# Substitutions in an antibody Fv modelled against an Agreia SseB domain

The site on this target, an SseB protein N-terminal domain-containing protein from Agreia, poses a mixed chemical problem. Strands, loops and a helix present nonpolar side chains, backbone groups and charges of both signs close together. A binder has to cover the nonpolar surface without stranding the polar groups beside it. All structures and binding effects described here are model predictions, not experimental findings.

Target sequence: MTDSSASGDPDFDVRLAADPVHNELEQSLLDGIRGEVRQTVFISAFLTTPVFALSRTETSGDAAEGFSPLVLSTVGGAPMLPLFTDLARVPADYLEIAPHTVALTGGRFVASVADEVGIVVNPGHPIGFELSPGALAAIRRDFTESQQG

Starting Fv: VH: DVQLQESGPSLVKPSQTLSLTCSVTGDSFTIWIYSWIRKFPGNRLEYMGYVFYDGDTYYNPSLKSRISITRDTSKNQYYLDLNSVTTEDTATYYCANIGLHYWGQGTLVTVSA VL: DIVLTQSPATLSVTPGNSVSLSCRASQSVSNKLHWYQQKSHESPRLLIKAASTLMSGIPSRFSGSGSGTDFTLSINSVETEDFGMYFCQQSNGGLRTFGGGTKLEIK

In silico complex, binder last:
């Protein structure tokens, strides 16, 4: 997981004041960025809370039909599925290409992405994080073991 | 920043297939949709088409019978094949992202006997 | 196809003076009109996105205006580094298209 800012970054505080948290999941992420909670706390919140993905084509009520997600490129790393904690976080140029939204819990997205694809939450916003494909594989193992236990 | 780099032959004979590769690198998140554009002698630019991460494509209707754009996501590369070229296809070929914000340096391809 | 007509084809200017370049679309493209600069032996460089949004790193002497079918790129106090080709490009139709270009040259 990559944290692009710390509580001591003046650009972070200015950007956050201009666009503060919108919901409880975002508050949990902010608390994690500030070091006030551990990563496992906000990851657990992400896995159980509905978040949004974008689709190039309209989906059915099942979301499994017609889902054609945007994928982001990244340096030397895996392609990433962008997810958003609030629709207000979606960049306008993403909506021009993929105007249809899909809402599932973070856990359902983690379970459904291809093995080589990572997840980036709120790309370009200070309240966000990345999960590599390896991190997603670890989450899948831990989540599966917790459900069995 | 995102870097794109075209590679391929600079000379192609008429009736052959022009084949180019674009390699994508860089440290910014960009939408994984990549384009080919060409610039003819005389400074006319033509959008050729794009390819999505899942392999879906859009082609300029004027090229649809001759063009194929494909990709290899494991290499972070995408490709242009233009069939049955003529001297009219002589141009500088560019790869670019969908927003046409990041461009390769361009590669001049001459079609000549 | 949406045709973009740029005028003038060539614009001669003394550095320090201001110029305006025109792009006219054959049908409305809303605000989805973008401006590029291309100097000799270089790739196109995006200057203005969505009619009026100045891209990061582009000098403030560049500005864009217009909507629908009529668009203008303005350069206040032209500098010697500004000479080259300028293209408009639209993304409102299915097919992206470019204008024929305006050559900005020293008077």

Numbering is sequential along each chain rather than by an antibody scheme, and binder residues are labelled heavy or light. In the starting design, heavy CDR-H1 hydrogen-bonds to the backbone of a target strand, heavy D54 and D56 pair with target R56, and light K49 pairs with target D93. Each mutant is built from and compared with the template, the best design so far.

## Heavy F52L and Y53L

In CDR-H2, heavy F52 packs against target R56, and heavy Y53 against target V71 and P79. With both changed to leucine, predicted binding is much weaker, and the template stands. The mutant has no reliable pose. Leucine may be a poor replacement for a flat ring here, but the two effects cannot be separated.

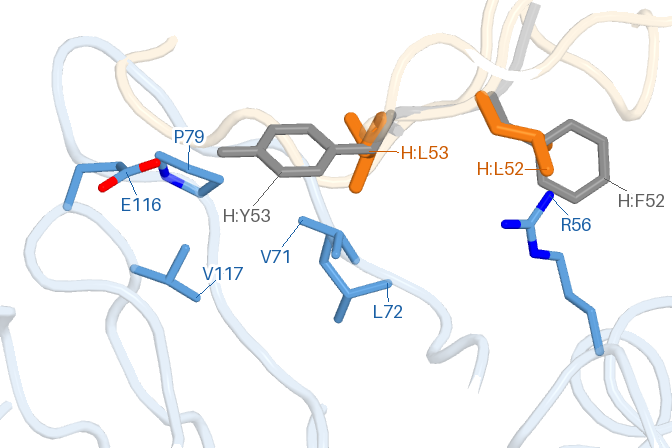
Heavy F52L and Y53L overlaid on the template pose near target R56, V71 and P79, with old side chains gray, new ones orange and target residues blue. Dashes in these pictures mark polar contacts in a single prediction; the text follows the consensus of the predictions, so the two can differ.

## Heavy F29I

Heavy F29, in CDR-H1, nestles among target L72, T74, M80, V120 and E130. Isoleucine makes the modelled interaction far weaker and is dropped. The complex cannot be placed with confidence. Although still hydrophobic, the shorter, branched side chain probably cannot fill the space that the ring occupies.

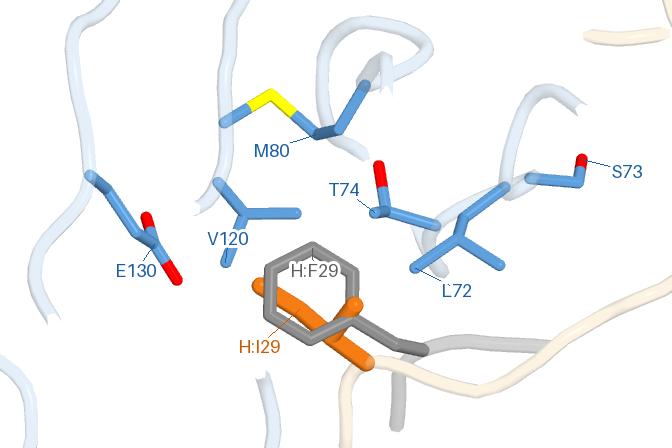
Heavy F29I beside target L72, T74, M80, V120 and E130.

## Heavy G26R

Heavy G26, also in CDR-H1, makes a backbone hydrogen bond with target V75. Predicted binding is much weaker with arginine, so the template is unchanged. No dependable pose emerges. A long, charged side chain may be hard to accommodate against this uncharged stretch of the target.

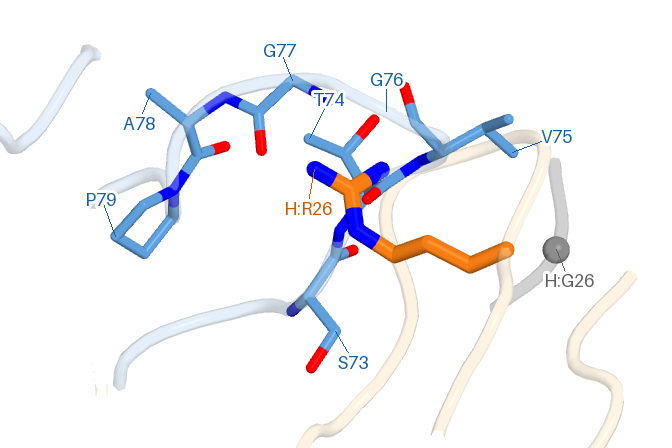
Heavy G26R overlaid on the template pose, with target S73 through P79.

## Heavy G26N

This mutant puts asparagine in place of the same glycine, whose backbone bonds to target V75. The modelled interaction gets much weaker, and the substitution is discarded. The pose is again uncertain. Asparagine is neutral and fairly small, so polarity may be the liability it shares with arginine.

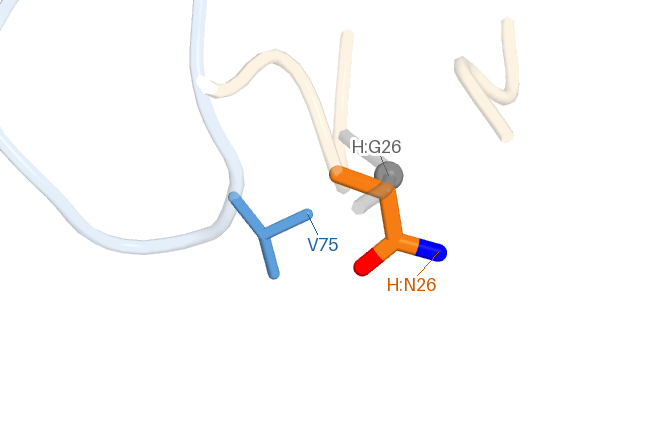
Heavy G26N overlaid on the template pose beside target V75.

## Heavy Y53W

Tryptophan enlarges the ring at heavy Y53, which rests on target V71 and P79. Predicted binding is weaker, and tyrosine stays. Without a trustworthy pose the cause is unclear, but aromatic character alone appears insufficient; the indole may be too broad.

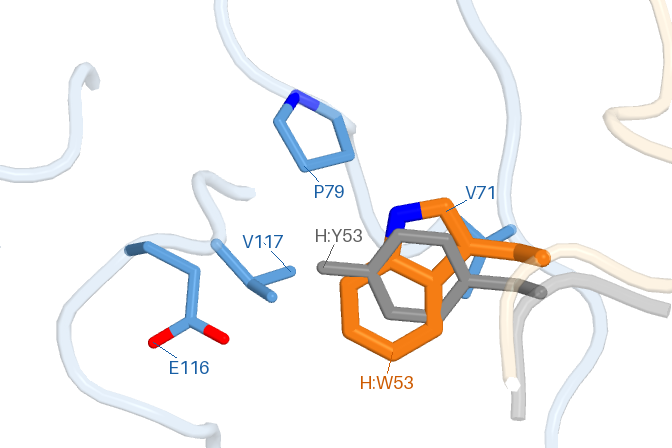
Heavy Y53W with target V71, P79, E116 and V117.

## Heavy G99L

Heavy G99, in CDR-H3, has no consistent contact with the target. With leucine, the modelled interaction gets stronger, and this mutant becomes the template. Heavy L99 packs against D93 and I97 on the target helix. Heavy I31 also reaches target L72, and light S91 gains a hydrogen bond to target E96. The added side chain probably fills a gap and settles neighbouring loops against the target.

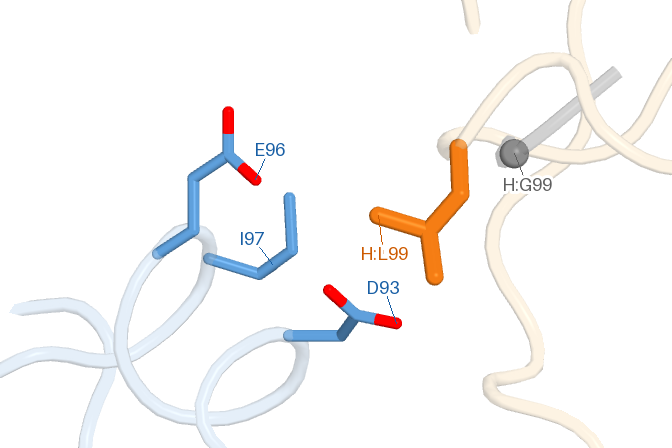
Heavy G99L with target D93, E96 and I97.

## Light K32R

Light K32, in CDR-L1, only grazes target E96. Arginine leaves predicted binding about the same and is not adopted. It packs against E96 and forms a salt bridge with it, while heavy T25 loses contact with target V75. That loss, or the cost of taking water away from the charges, may offset the new pairing.

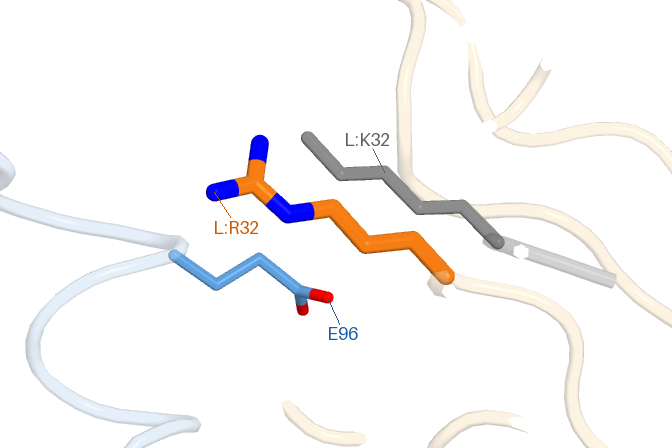
Light K32R beside target E96.

## Heavy T30P

Heavy T30, in CDR-H1, hydrogen-bonds backbone to backbone with target S73. Proline makes predicted binding far weaker, so threonine is retained. The model finds no convincing arrangement. Proline lacks an amide hydrogen and restricts the backbone, either of which could disrupt pairing with the target strand.

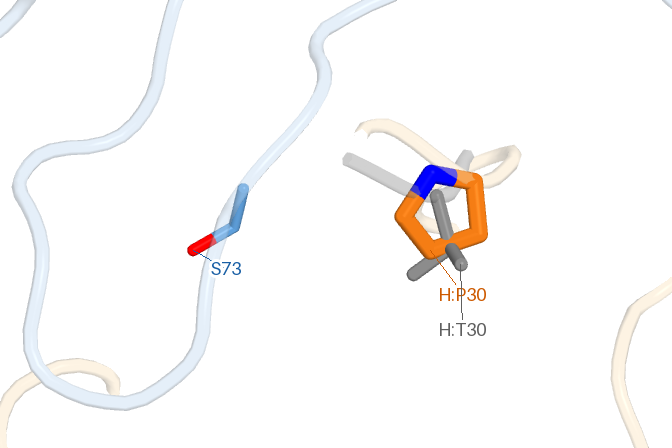
Heavy T30P beside target S73.

## Heavy W32F and I33A

At the end of CDR-H1, heavy W32 bonds to the backbone of target V71 and packs on V71 and S73, while heavy I33 only brushes target I97. When both are made smaller, the modelled interaction gets stronger, and the pair enters the template. Heavy F32 keeps the backbone bond and the packing on S73. Heavy A33 has no persistent contact, but heavy F52 now reaches target I97. Less bulk may let the loops sit closer, although this mutant cannot show which substitution is responsible.

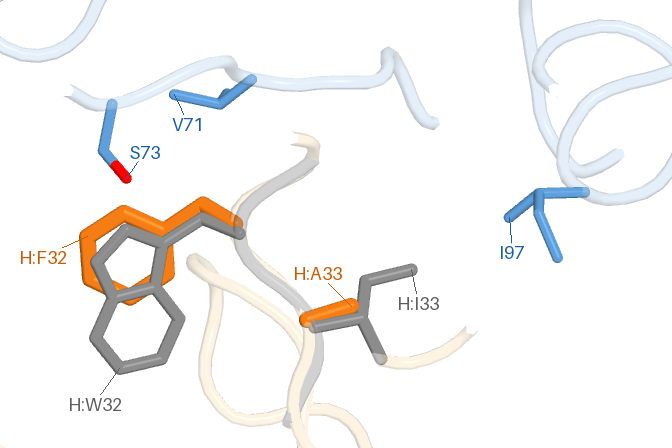
Heavy W32F and I33A with target V71, S73 and I97.

## Heavy F29I and F52Q

Heavy F29 sits in the target cluster around L72, M80 and V120, and heavy F52 lies against target R56 and I97. Exchanging them for isoleucine and glutamine gives much weaker predicted binding, and neither substitution is kept. The pose is unresolved. Heavy F29I alone has a similar effect in the starting design, so little can be inferred about the glutamine.

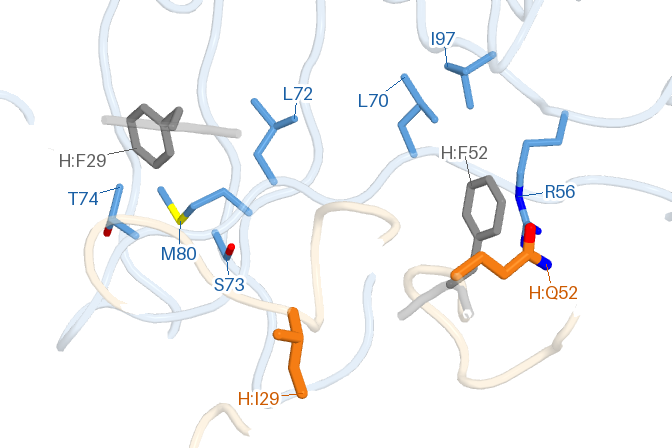
Heavy F29I and F52Q overlaid on the template pose, with target R56, L72, M80 and I97.

## Heavy Y53S

Serine removes the ring that heavy Y53 lays on target V71 and P79. The modelled interaction gets weaker, and the template is retained. Heavy S53 makes only glancing contact with V71. Heavy F32 picks up target L72 and P79, but heavy G26 loses its backbone bond to target V75. With tryptophan also predicted to be weaker, tyrosine seems to offer the size and shape this patch suits.

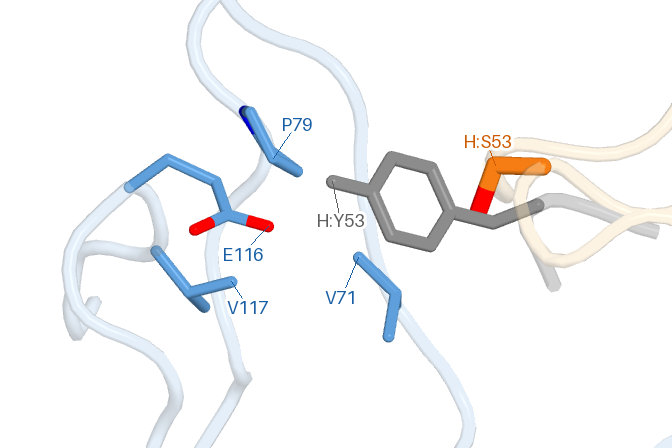
Heavy Y53S with target V71, P79, E116 and V117.

## Heavy G26V

Valine replaces heavy G26, whose contact in the template is the backbone bond to target V75. Predicted binding is stronger, and the substitution is carried forward. That bond gives way to packing on target S73 and T74. Heavy F29 also gains target P123, and heavy F32 gains target L72 and G77. A compact nonpolar side chain appears to seat the loop more snugly where arginine and asparagine do not, although those two were tested in an earlier template.

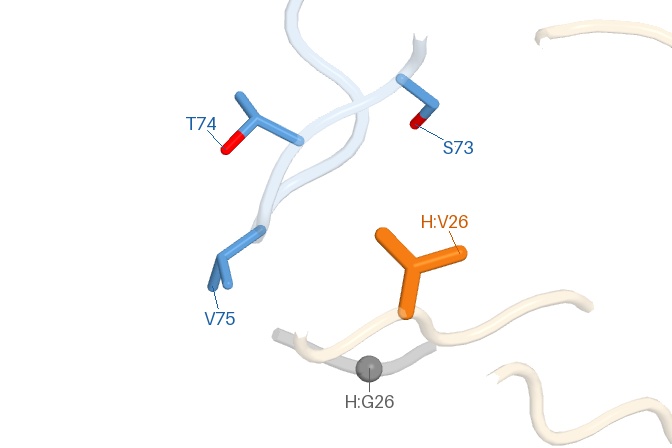
Heavy G26V with target S73, T74 and V75.

## Heavy F32W

This mutant restores tryptophan at heavy F32, which bonds to the backbone of target V71 and packs on V71, L72, S73, G77 and P79. The modelled interaction is essentially unchanged, and phenylalanine stays. Heavy W32 keeps the backbone bond but not the packing. Heavy F29 loses target M80, heavy I31 loses target I97, and heavy Y53 loses a hydrogen bond to target E116. The contacts do not explain why these losses cost so little. Since either ring serves, heavy I33A may account for the earlier paired gain, though it is never tested alone.

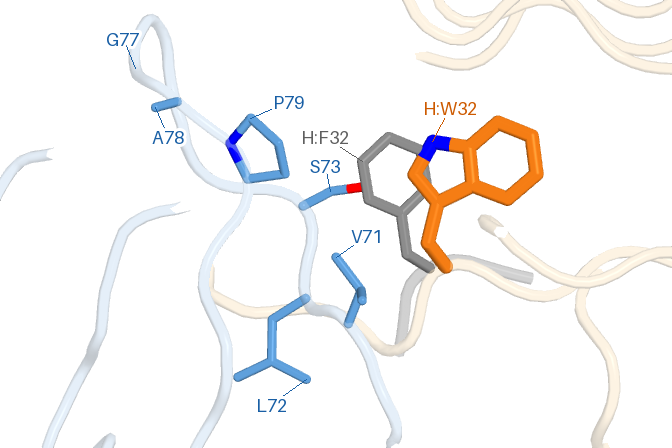
Heavy F32W with target V71, L72, S73, G77 and P79.

## Heavy I31K

Heavy I31, in CDR-H1, packs among target L70, Y94 and I97. With lysine, predicted binding is far weaker, and isoleucine remains. No credible pose is obtained. The likely cause is a charge forced into a hydrophobic cleft between a target loop and the helix.

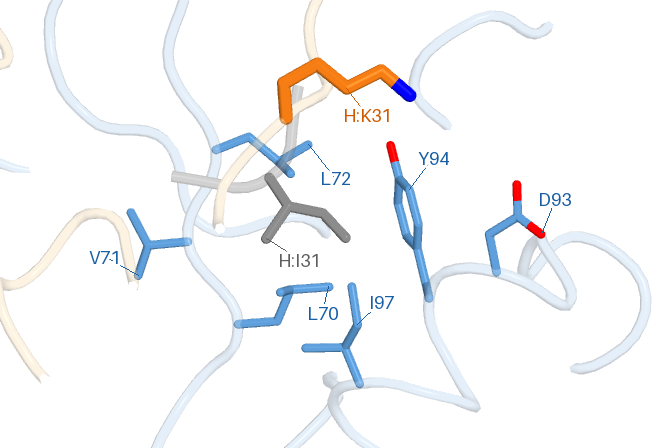
Heavy I31K with target L70, D93, Y94 and I97.

## Light R96L

Light R96, in CDR-L3, makes only marginal contact with target I97. Leucine produces no appreciable change in predicted binding and is not taken up. It makes no stable contact, which suggests that this position lies too far out for a hydrophobic replacement to help.

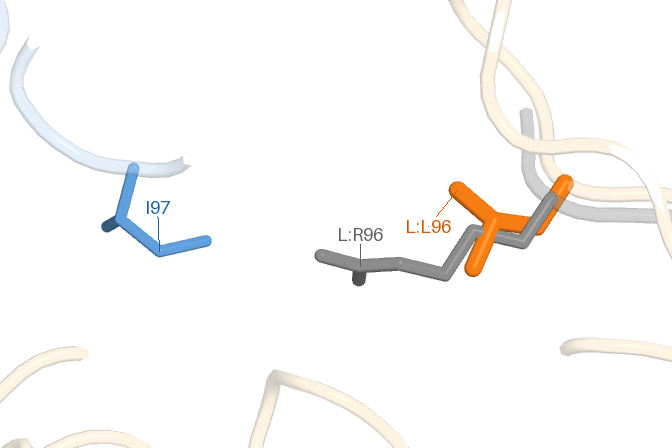
Light R96L near target I97.

## The resulting design

The best design carries heavy G26V, W32F, I33A and G99L, with the light chain unchanged. Its predicted binding is much stronger than that of the starting design, and its interface is modelled with confidence.

Final Fv: VH: DVQLQESGPSLVKPSQTLSLTCSVTVDSFTIFAYSWIRKFPGNRLEYMGYVFYDGDTYYNPSLKSRISITRDTSKNQYYLDLNSVTTEDTATYYCANILLHYWGQGTLVTVSA VL: DIVLTQSPATLSVTPGNSVSLSCRASQSVSNKLHWYQQKSHESPRLLIKAASTLMSGIPSRFSGSGSGTDFTLSINSVETEDFGMYFCQQSNGGLRTFGGGTKLEIK

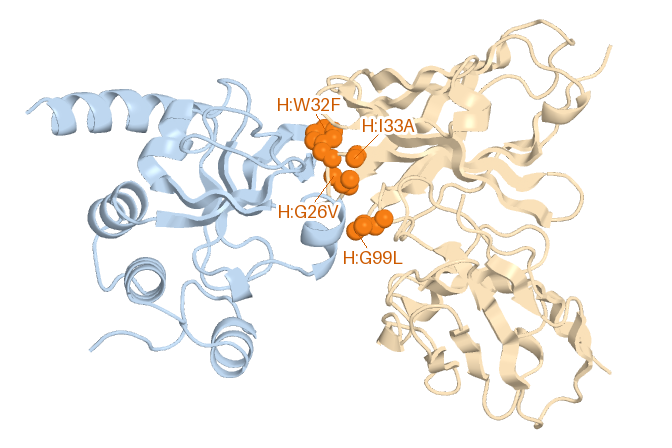
The final complex, with the target pale blue, the binder pale orange and side chains that differ from the start as orange spheres.

## What the predictions favor at this site

CDR-H1 carries the core of the modelled interface, with the backbones of heavy T30 and F32 bonded to target S73 and V71. The predictions favor phenylalanine at heavy 29 for the cluster around target L72, M80 and V120, and a hydrophobic residue at heavy 31 for target L70, Y94 and I97. They also favor a compact nonpolar side chain at heavy 26, and either phenylalanine or tryptophan at heavy 32 alongside alanine at heavy 33.

Around that core, tyrosine at heavy 53 suits target V71, P79 and E116, and leucine at heavy 99 covers the helix at target D93 and I97. Heavy F52 lies against target R56 and I97, but is never changed alone. The salt bridges from heavy D54 and D56 to target R56, and from light K49 to target D93, persist with their contribution untested.

The predictions disfavor arginine or asparagine at heavy 26, isoleucine at heavy 29, proline at heavy 30, lysine at heavy 31, and serine or tryptophan at heavy 53. The two light-chain substitutions make little difference, even with a new salt bridge. The predicted gains come instead from adjusting nonpolar bulk in the heavy-chain loops while preserving their pairing with the target backbone at V71 and S73.